Mutations in a minibinder against a Rotaria ADP-ribosyltransferase

The target is an NAD(P)(+)--arginine ADP-ribosyltransferase from Rotaria, possibly a single domain of the full protein. Its binding site spans several strands, the loops around them and a short stretch of helix. The binder is a helical protein of 93 residues. All structures and outcomes described here come from computation, and none is a measurement of affinity.

Target sequence: MNRFTEFELVKQQLTPIAGYWAYPLVSLEQALAPLSSKINELDRSIKEVKKHCVCRSEYGLTLDESAALFLYTMEAGESSFYRILNKTLRNEDRSQAIEWFHYLKLFDTALRKLPSKNGCIWRGVSGDLSKYYNENDIITWWSITSCSLSAKESERFLVPGGASTLFMIECVNGKNISGYSIYRNEKEIVLGIGSKFRVISNALKHGKLNVVHLKELESNGTENVSNESSEPNGASVSLNKRVCSK

Starting binder sequence: DKFKKKLVKRIVVLAKILEAFGIDISKLNLSNLDKKSKEELVKIYKSLVDIAKEAYISIISSKKFFKYRESFFKRIFKLILEDSKEIFKEAKK

Predicted complex (target, then binder):
């Protein structure tokens, strides 16, 4: 399993995480200092990613911002940084995310400097998830979500012959981070924390494969709690059902 | 009107899947689907299904998809074909 297939069903509707925008930008080392007891070899990992980063970003990312993206993409099996982060972001106890706020500020600031992708992106996940994505539901994905520009790229992460869900996502604010990853050929598009979607359809299924069609709802990033619905009916149609996150 | 809305959603998904596999659908006019008649939508959907069938035949006739990647396309094609049977049955009402 890697960040393209990492998934955990969230059983409860969660409170948004948005307070990190009030935090100052600090170095990656300072941002992650509170987490040294939770993440093995964190100091070494930070040094390693900074050796691979180039400050000369065409979009004006600082070294610390580039390193924050690079660190997110690193695969280390069960010890992968993104696994610990995304598990925290899906936790019902939202206070556990507070020690991540400096990192989230760096990460989200980096993402906001990148051009937004408006178009179709794909994510393949093991299992039949269609029953958790009912037509017209409003779904929130609480963790950072890695997607691909092509359905072909998503197939490499699916188990042959196993049950699979292919998400077709019409995004408006996906961010191409392939230039900030060891795995440049994966054509990685990231959706930020608290991305919201309307389920257009979950009806396409045959055998062990199903397709869930999602359309991203307009958002101004995580600082825009976008909790404000310009249409009261939109807010009232939000479901009580648990939504899965990547 | 219910069937039209369903058909528009199917057209969008099918078109996006074909594009994701590099299959040319540019000869079809997919603009303003909500403004088209049921009959027009059925014709567009049928054209997309026919294109998918032609692409499937072409791909399975080629030597370069003898691997597991061809298997994923087969799964998608079977899904498209089975869904089309239900759509065409519903269109006859």
């Amino acid at each position: 399993m890697n960040r393209f297939t990492e998934f955990e069903l969230v059983k409860q509707q969660l409170t948004p995480i948005a307070g990190y925008w009030a935090y100052p930008l600090v170095s990656l080392e300072q941002a992650l200092a509170p987490l040294s007891s939770k993440i093995n070899e964190l100091d070494r990992s930070i040094k390693e990613v900074k050796k691979h980063c180039v400050c000369r970003s065409e979009y004006g990312l600082t070294l610390d911002e580039s390193a924050a993206l690079f660190l997110y993409t690193m695969e280390a099996g069960e010890s992968s940084f993104y696994r610990i982060l995304n598990k925290t972001l899906r936790n019902e106890d939202r206070s556990q995310a507070i020690e991540w706020f400096h990192y989230l500020k760096l990460f989200d600031t980096a993402l906001r400097k990148l051009p937004s992708k408006n178009g179709c992106i794909w994510r393949g996940v093991s299992g039949d998830l269609s029953k958790y994505y009912n037509e017209n539901d409003i779904i929130t994905w609480w963790s950072i979500t890695s997607c691909s520009l092509s359905a072909k790229e998503s197939e490499r992460f699916l188990v042959p012959g196993g049950a699979s869900t292919l998400f077709m996502i019409e995004c408006v604010n996906g961010k191409n981070i392939s230039g900030y990853s060891i795995y440049r050929n994966e054509k990685e598009i990231v959706l930020g924390i608290g991305s919201k979607f309307r389920v257009i359809s979950n009806a396409l299924k045959h055998g062990k494969l199903n397709v869930v069609h999602l359309k991203e709802l307009e958002s101004n990033g995580t600082e825009n709690v976008s909790n404000e619905s310009s249409e009261p009916n939109g807010a009232s149609v939000s479901l009580n059902k648990r939504v899965c996150s990547k | 009107d219910k069937f039209k809305k369903k058909l528009v959603k199917r057209i969008v998904v099918l078109a996006k899947i074909l594009e994701a596999f590099g299959i040319d659908i540019s000869k079809l006019n997919l603009s303003n689907l909500d403004k088209k008649s049921k009959e027009e939508l059925v014709k567009i959907y049928k054209s997309l299904v026919d294109i998918a069938k032609e692409a499937y035949i072409s791909i399975i006739s080629s030597k370069k998809f003898f691997k597991y990647r061809e298997s994923f396309f087969k799964r998608i094609f079977k899904l498209i074909l089975e869904d089309s049977k239900e759509i065409f049955k519903e269109a006859k009402k």

Residues numbered above 100 belong to the target, and the others to the binder. At the start, the binder's first helix lies across the target's Cys120, Trp122, Met168 and His213, while its fourth helix meets Glu155 and the loop from Leu204 to Leu209. Each mutant is made from the best design so far and compared with it.

1. Arg10→Ala + Phe21→Trp. Both positions are in the first helix, where Arg10 rests against Leu204 and Phe21 against Lys152. The mutant comes out far behind in the prediction and is not kept. No reliable binding arrangement emerges, so its contacts are unknown. Alanine may leave Leu204 uncovered, or tryptophan may be too bulky beside Lys152.

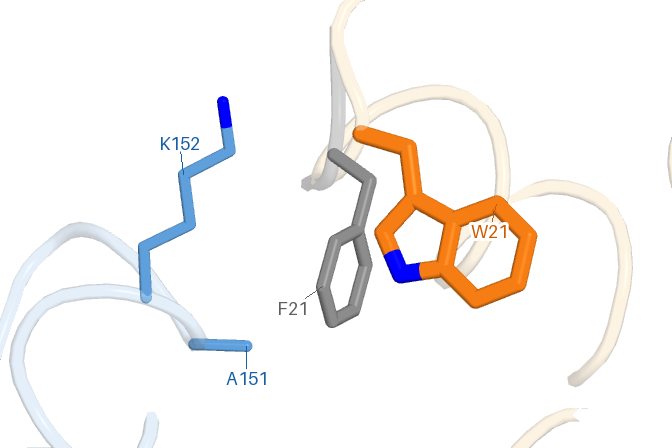
Phe21→Trp overlaid on the earlier design's pose near Ala151 and Lys152, with the old side chain in gray, the new one in orange and target residues in blue. Throughout, dashed lines are the polar contacts of just the one model drawn; the text follows the consensus of the predictions, so the two can differ.

2. Ile17→Phe + Glu82→His. Ile17, in the first helix, touches Trp122, and Glu82, in the fourth, touches His206. The modelled interface improves, and this becomes the best design so far. Phe17 reaches beyond Trp122 to Leu166 and Val211, and His82 stays against His206. Wider hydrophobic coverage or the pairing of histidine rings may outweigh the loss of Phe21's contact with Lys152 and Arg75's hydrogen bond to the Gly162 backbone.

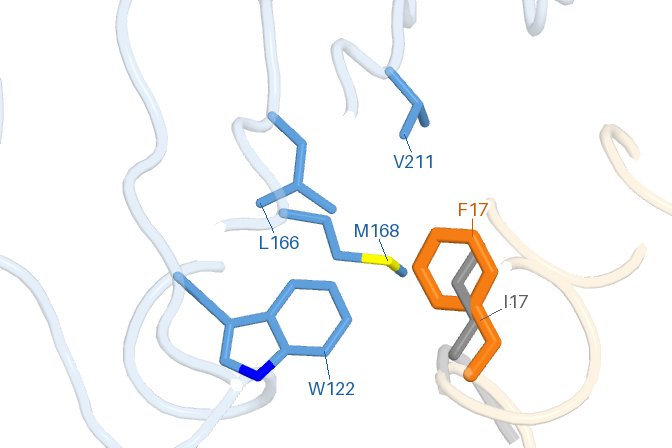
Ile17→Phe, with Trp122, Leu166, Met168 and Val211.

3. Arg10→Phe + His82→Ser. These mutations replace a contact with Leu204 and the neighbouring one with His206. The predicted effect is strongly negative, and the mutant, which cannot be placed with confidence, is dropped. Phenylalanine might seem a natural partner for leucine, but it lacks arginine's flexibility and charge. Serine may also be too short to reach His206.

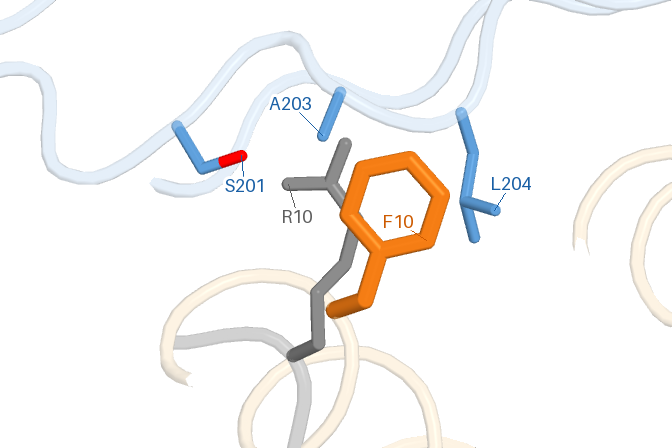
Arg10→Phe, with Ser201, Ala203 and Leu204.

4. Phe17→Leu + Lys78→Glu. Phe17 covers Trp122, Leu166 and Val211, while Lys78, in the fourth helix, only grazes His206. The mutant is expected to be a stronger binder, and both mutations are carried forward. Leu17 keeps only Trp122, Glu78 remains marginal, and Phe21 returns to Lys152. Broad coverage from position 17 thus appears dispensable. Leucine may seat the helix better, or the negative charge may suit a loop bearing Lys205 and Lys208.

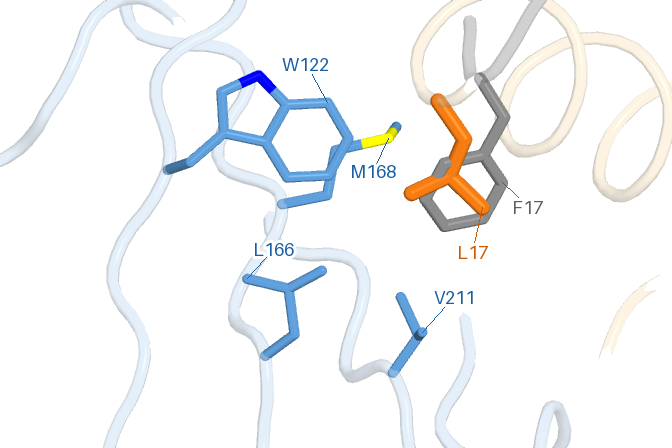
Phe17→Leu, with Trp122, Leu166, Met168 and Val211.

5. Ala20→Ser + Ile57→Asp + Phe72→Leu. Ala20 touches Trp122 and Ala151, and its backbone hydrogen-bonds to Ser150. Ile57, in the second helix, has no lasting target contact, and Phe72, in the fourth, lies on Leu158. The combination is predicted to strengthen binding and becomes the best design so far. Ser20 adds packing against Ser150 and a hydrogen bond to the Ala151 backbone. Leu72 nestles among Ser154, Glu155, Leu158 and Leu209, with its backbone bonded to Glu155, while Asp57 makes no steady contact. Elsewhere, Arg75 gains a hydrogen bond to Ser164 and Ile76 draws away from Leu209. A small hydroxyl and a more compact hydrophobic group plausibly fit this edge better, though their contributions cannot be separated.

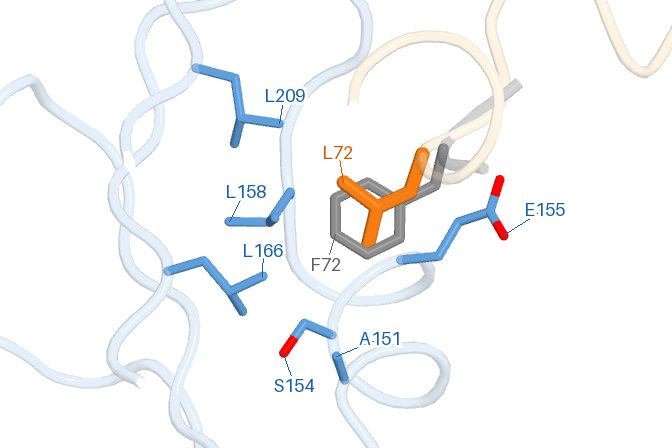
Phe72→Leu, with Ser154, Glu155, Leu158 and Leu209.

6. Phe21→Tyr + Glu70→Arg + Leu79→Gln. Phe21 now touches Ala151 and Lys152, and Glu70, in the third helix, brushes Pro160. Leu79, in the fourth, sits among Leu204, Lys205, His206 and Leu209. The modelled interface deteriorates sharply, and the mutant is rejected. Tyr21 adds a hydrogen bond to Glu155, Gln79 bonds to the backbones of His206 and Leu209, and Arg70 has no steady partner. However, position 79 keeps its packing only with His206, Arg10 leaves Leu204, and Leu72 loses its bond to Glu155. The new polar contacts probably cannot repay the lost hydrophobic burial.

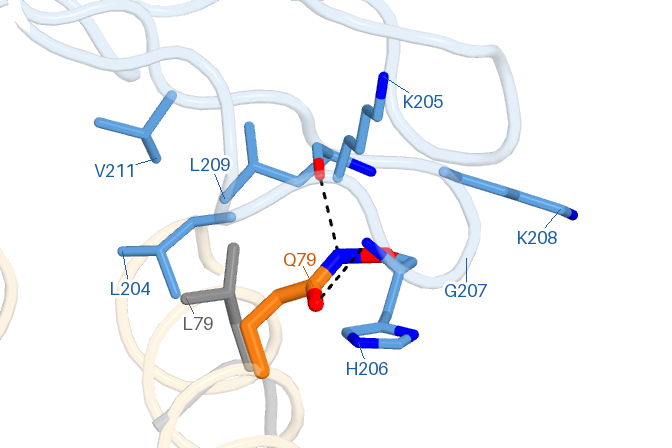
Leu79→Gln, with the target segment from Leu204 to Leu209 and Val211.

7. Lys53→Arg + Lys63→Gly. Neither Lys53, in the second helix, nor Lys63, in a loop, consistently meets the target. The predicted effect is neutral, and the best design so far stands. The replacements also stay off the interface, which probably explains their tolerance. A hydrogen bond appears between His82 and His206 without evident benefit.

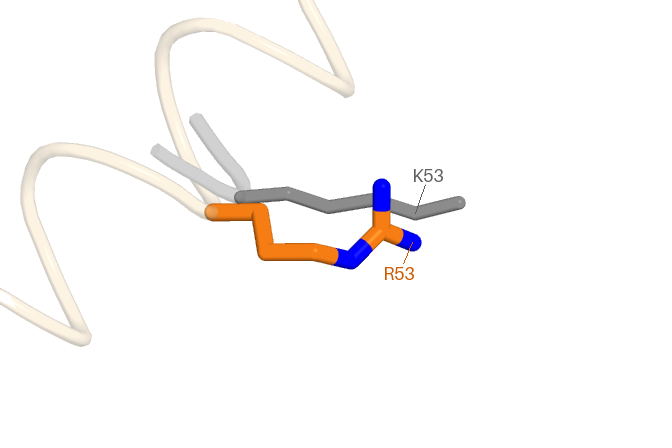
Lys53→Arg, with no target residue near enough to be drawn.

8. Ser71→Thr + Ile76→Ser + Leu79→Lys. Ser71, in a loop, lightly touches Glu155, Ile76 skims Leu166 and Leu209, and Leu79 is set into the Leu204 loop. This mutant is expected to be a much weaker binder and is discarded. It has no dependable modelled position. Placing a charge between target leucines is a likely cost, consistent with the glutamine in mutant 6, and Ser76 removes further hydrophobic surface nearby.

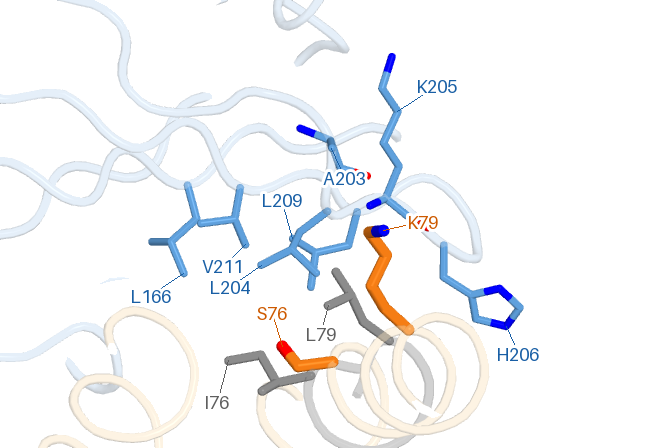
Leu79→Lys + Ile76→Ser overlaid on the earlier design's pose, with Leu166, Leu204, His206, Leu209 and Val211.

9. Lys16→Tyr + Asp83→Glu. Lys16 stretches from the first helix across Cys120, Trp122 and Met168, and Asp83, in the fourth, adjoins Leu204. The mutations are predicted to weaken binding greatly and are not retained. The binder shifts, with Tyr16 bonding to the Cys120 backbone and reaching Glu170 and His213 but giving up Trp122. Glu83 stays on Leu204. Despite some fresh contacts along the first helix, Lys9 loses Ile200, Arg10 loses Leu204 and Val13 loses Met168, which suggests that the rigid ring pushes the helix out of position.

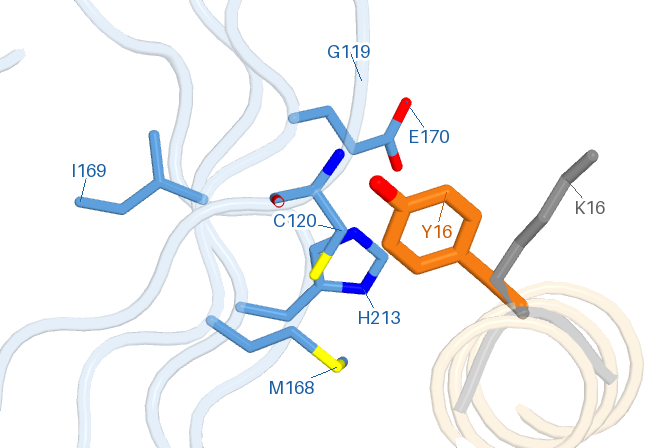
Lys16→Tyr, with the old binder overlaid on the new pose, near Cys120, Met168, Glu170 and His213.

10. Ser20→Pro + Arg75→Phe + Glu78→His. Ser20 bonds to Ser150 and Ala151, and Glu78 lies at the fringe of His206. Arg75 leans on Leu209 and hydrogen-bonds to Ser164 and the Gly162 backbone. The prediction puts the mutant far behind, with no trustworthy complex, and it is set aside. Proline tends to disrupt helices, and phenylalanine cannot supply arginine's hydrogen bonds, so either could be responsible.

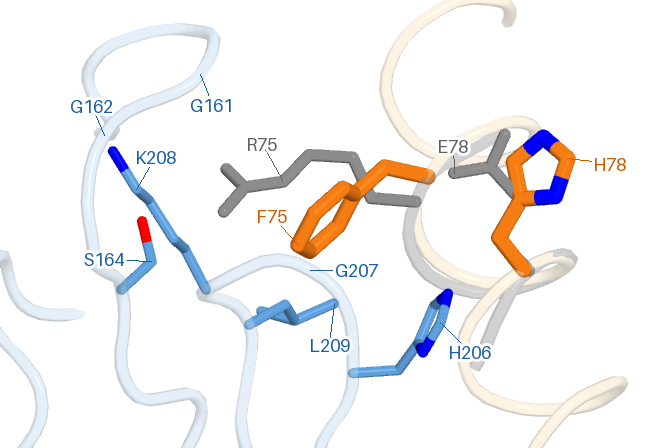
Arg75→Phe + Glu78→His overlaid on the earlier design's pose, with Gly162, Ser164, His206 and Leu209.

11. Ser20→Glu + Phe21→Val. Together these residues cover Trp122 and the stretch from Ser150 to Lys152. The predicted effect is negative, and neither mutation is kept. Glu20 hydrogen-bonds to Trp122 and the Ala151 backbone but abandons Ser150, while Val21 falls out of contact. Arg75 loses its bonds to Gly162 and Ser164, although His82 gains one to His206. Valine is probably too short to replace the ring, and glutamate may be too long to settle beside Ser150.

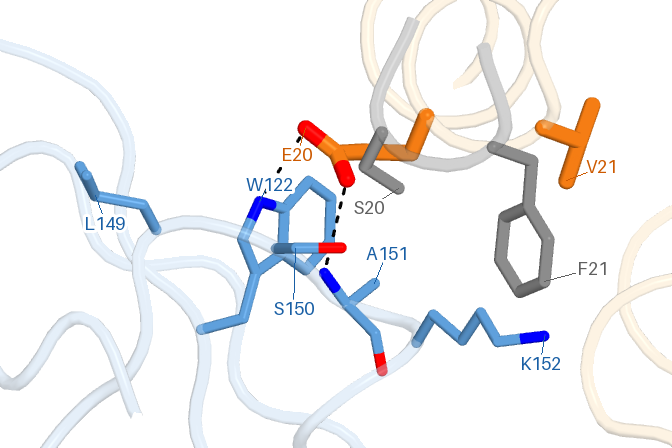
Ser20→Glu + Phe21→Val, with Trp122, Ser150, Ala151 and Lys152.

12. Val12→Leu + Leu14→Val. In the first helix, Val12 just reaches Met168, Glu170 and His213, and Leu14 just reaches Leu204. The mutant comes out about level in the prediction and is not adopted. Leu12 settles on Met168 and Val14 withdraws from the target, while Arg75 picks up Gly161 and Ile76 picks up Leu166. These peripheral positions seem to tolerate modest hydrophobic exchanges, unless the two effects cancel.

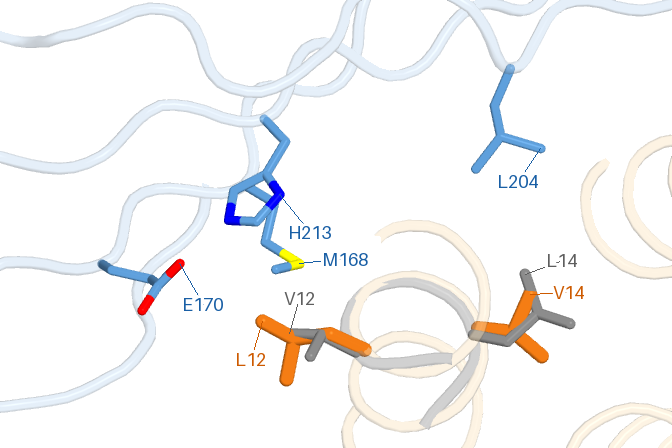
Val12→Leu + Leu14→Val, with Met168, Glu170, Leu204 and His213.

13. Lys9→Ala + Leu14→Met + Phe21→Asn. Lys9, in the first helix, forms a salt bridge with Glu135 and lies against Ile200. Leu14 is marginal at Leu204, and Phe21 covers Ala151 and Lys152. The modelled interface deteriorates greatly, so the best design so far is unchanged. Ala9 and Asn21 make only glancing contacts, and Met14 makes no steady one. Ser20 also loses its packing on Ala151, and Arg75 its bond to Ser164. Removing the salt bridge and the aromatic ring likely loosens both ends of the helix's binding face.

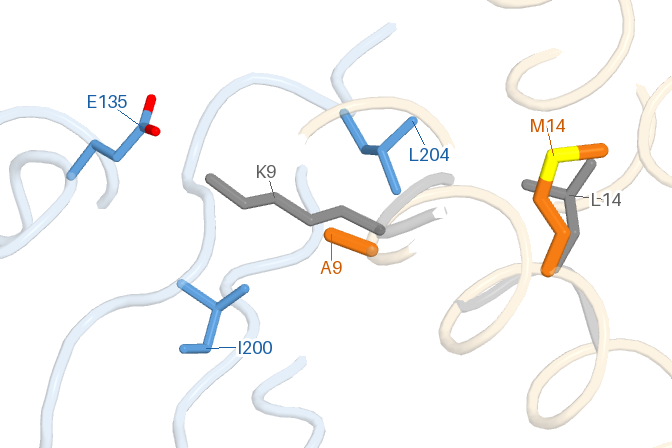
Lys9→Ala + Leu14→Met, with Glu135, Ile200 and Leu204.

14. Arg10→Asn + Lys16→Arg + Ser31→Asp. Arg10 touches Leu204, Lys16 spans Cys120, Trp122 and Met168, and Ser31 is in a loop without regular target contact. A much weaker binder is expected, and the mutant is dropped. Its placement is too uncertain to reveal contacts. Asparagine may be too short for Leu204, and arginine's broad tip may fit poorly at position 16 despite preserving the charge.

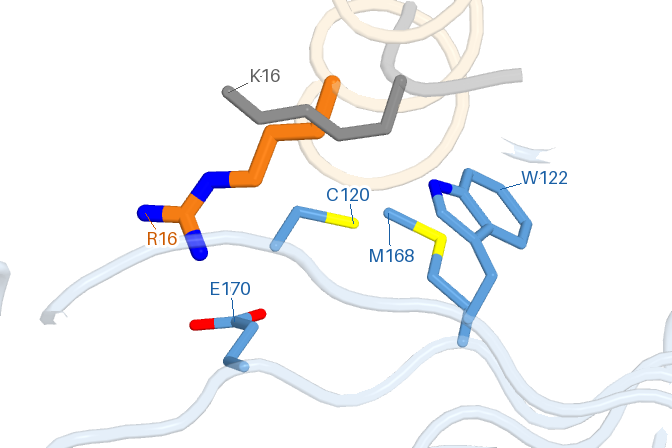
Lys16→Arg, with Cys120, Trp122, Met168 and Glu170.

15. Arg10→Thr + Leu72→His + Asp83→Leu. Arg10 and Asp83 flank Leu204, while Leu72 sits among Ser154, Glu155, Leu158 and Leu209. The predicted effect is large and negative, and the mutant is rejected. Thr10 scarcely reaches Leu204, though Leu83 maintains contact and Leu14 moves onto it. His72 keeps only its packing against Glu155, and Leu79 loses Leu209. The polar ring probably suits the target's leucines poorly. Every mutant lacking Arg10 has also fared badly, although always with other mutations present.

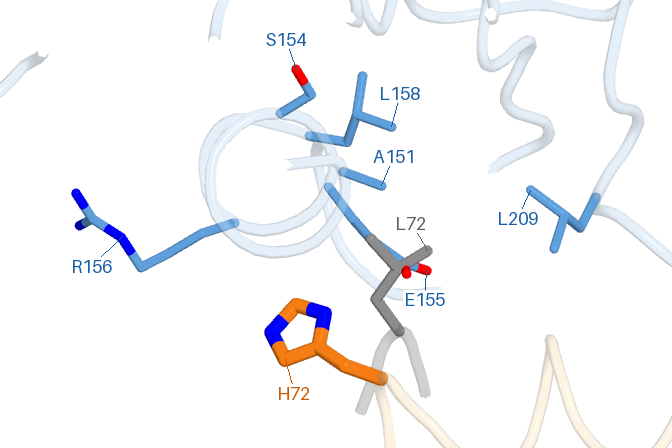
Leu72→His, with Ser154, Glu155, Leu158 and Leu209.

16. Leu17→Val + Ser20→Ile. Both residues lie against Trp122, and Ser20 also bonds to Ser150 and Ala151. The pair is predicted to weaken binding severely, yields no convincing complex and is not kept. Valine may fall short of Trp122, while isoleucine adds bulk and removes the hydroxyl at a position where alanine and serine have fitted.

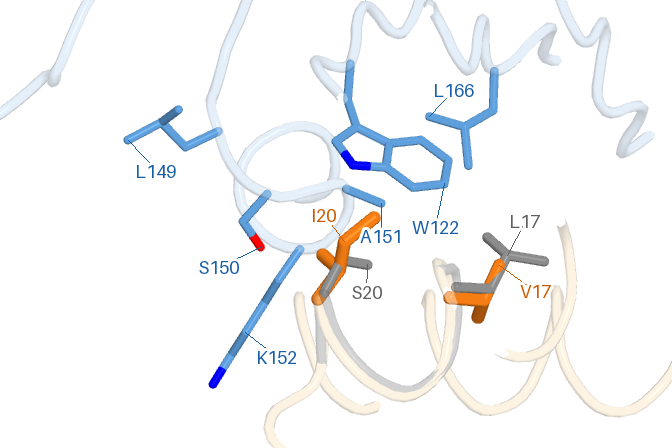
Ser20→Ile + Leu17→Val overlaid on the earlier design's pose, with Trp122, Ser150, Ala151 and Leu166.

17. Glu78→Leu + Asp83→Glu. Glu78 is in faint contact with His206, and Asp83 borders Leu204. The mutant comes out behind in the prediction and is discarded. The new side chains keep the same partners, so their own contacts do not explain the result. Further along the helix, Leu72 gains Phe157, and Arg75 moves onto Leu158 while losing its bonds to Gly162 and Ser164, which may be the cost.

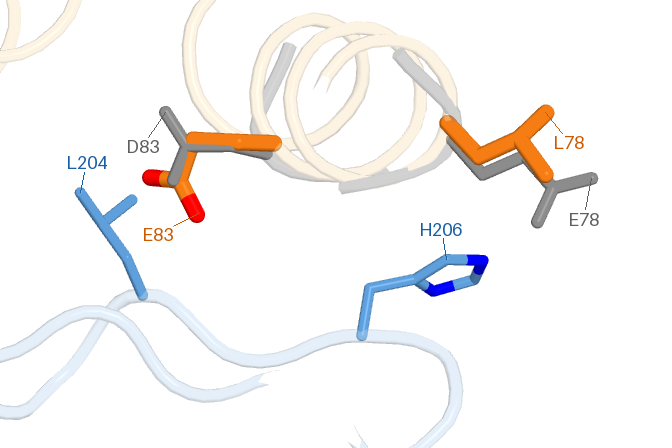
Asp83→Glu + Glu78→Leu, with Leu204 and His206.

The best design overall is mutant 5, which differs from the start by Ile17→Leu + Ala20→Ser + Ile57→Asp + Phe72→Leu + Lys78→Glu + Glu82→His. Its interface is modelled with confidence, and it is expected to be a much stronger binder than the starting design.

Final binder sequence: DKFKKKLVKRIVVLAKLLESFGIDISKLNLSNLDKKSKEELVKIYKSLVDIAKEAYDSIISSKKFFKYRESLFKRIFELILHDSKEIFKEAKK

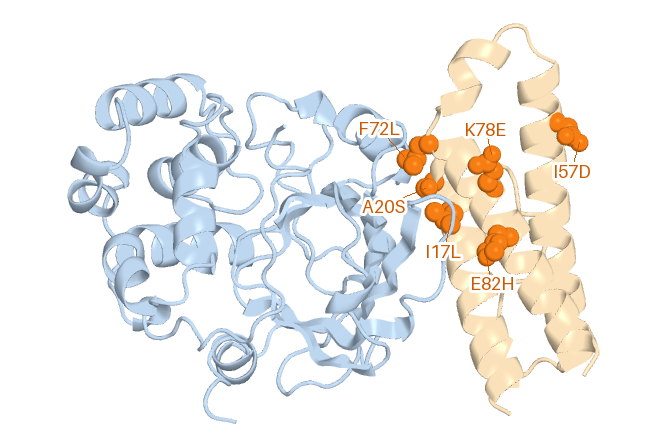
The whole final complex, with the target in pale blue, the binder in pale orange and the side chains that differ from the start as orange spheres.

The predictions favor a binder that covers this target's hydrophobic patches with moderately sized aliphatic side chains and places polar groups around them, although no mutation was tested alone. In the first helix, this means Val13 against Met168, Leu204 and His213, and Leu17 against Trp122. Long, flexible, positive side chains surround them, with Lys9 at Glu135, Arg10 at Leu204 and Lys16 across Cys120, Trp122 and Met168. A small serine at position 20 bonds to Ser150 and Ala151, and Phe21 covers Ala151 and Lys152.

In the fourth helix, the predictions favor leucine at position 72 beside Leu158 and at position 79 between Leu204 and Leu209. Arg75 supplies hydrogen bonds to Gly162 and Ser164, while His82 and Asp83 meet His206 and Leu204. Positions 12, 14, 53 and 63 appear more tolerant. The changes to avoid, on this evidence, are polar or charged residues at 72 and 79, bulky residues or proline at 20, replacement of Lys9, Arg10, Lys16, Phe21 or Arg75, and extra hydrogen bonds gained at the expense of hydrophobic packing.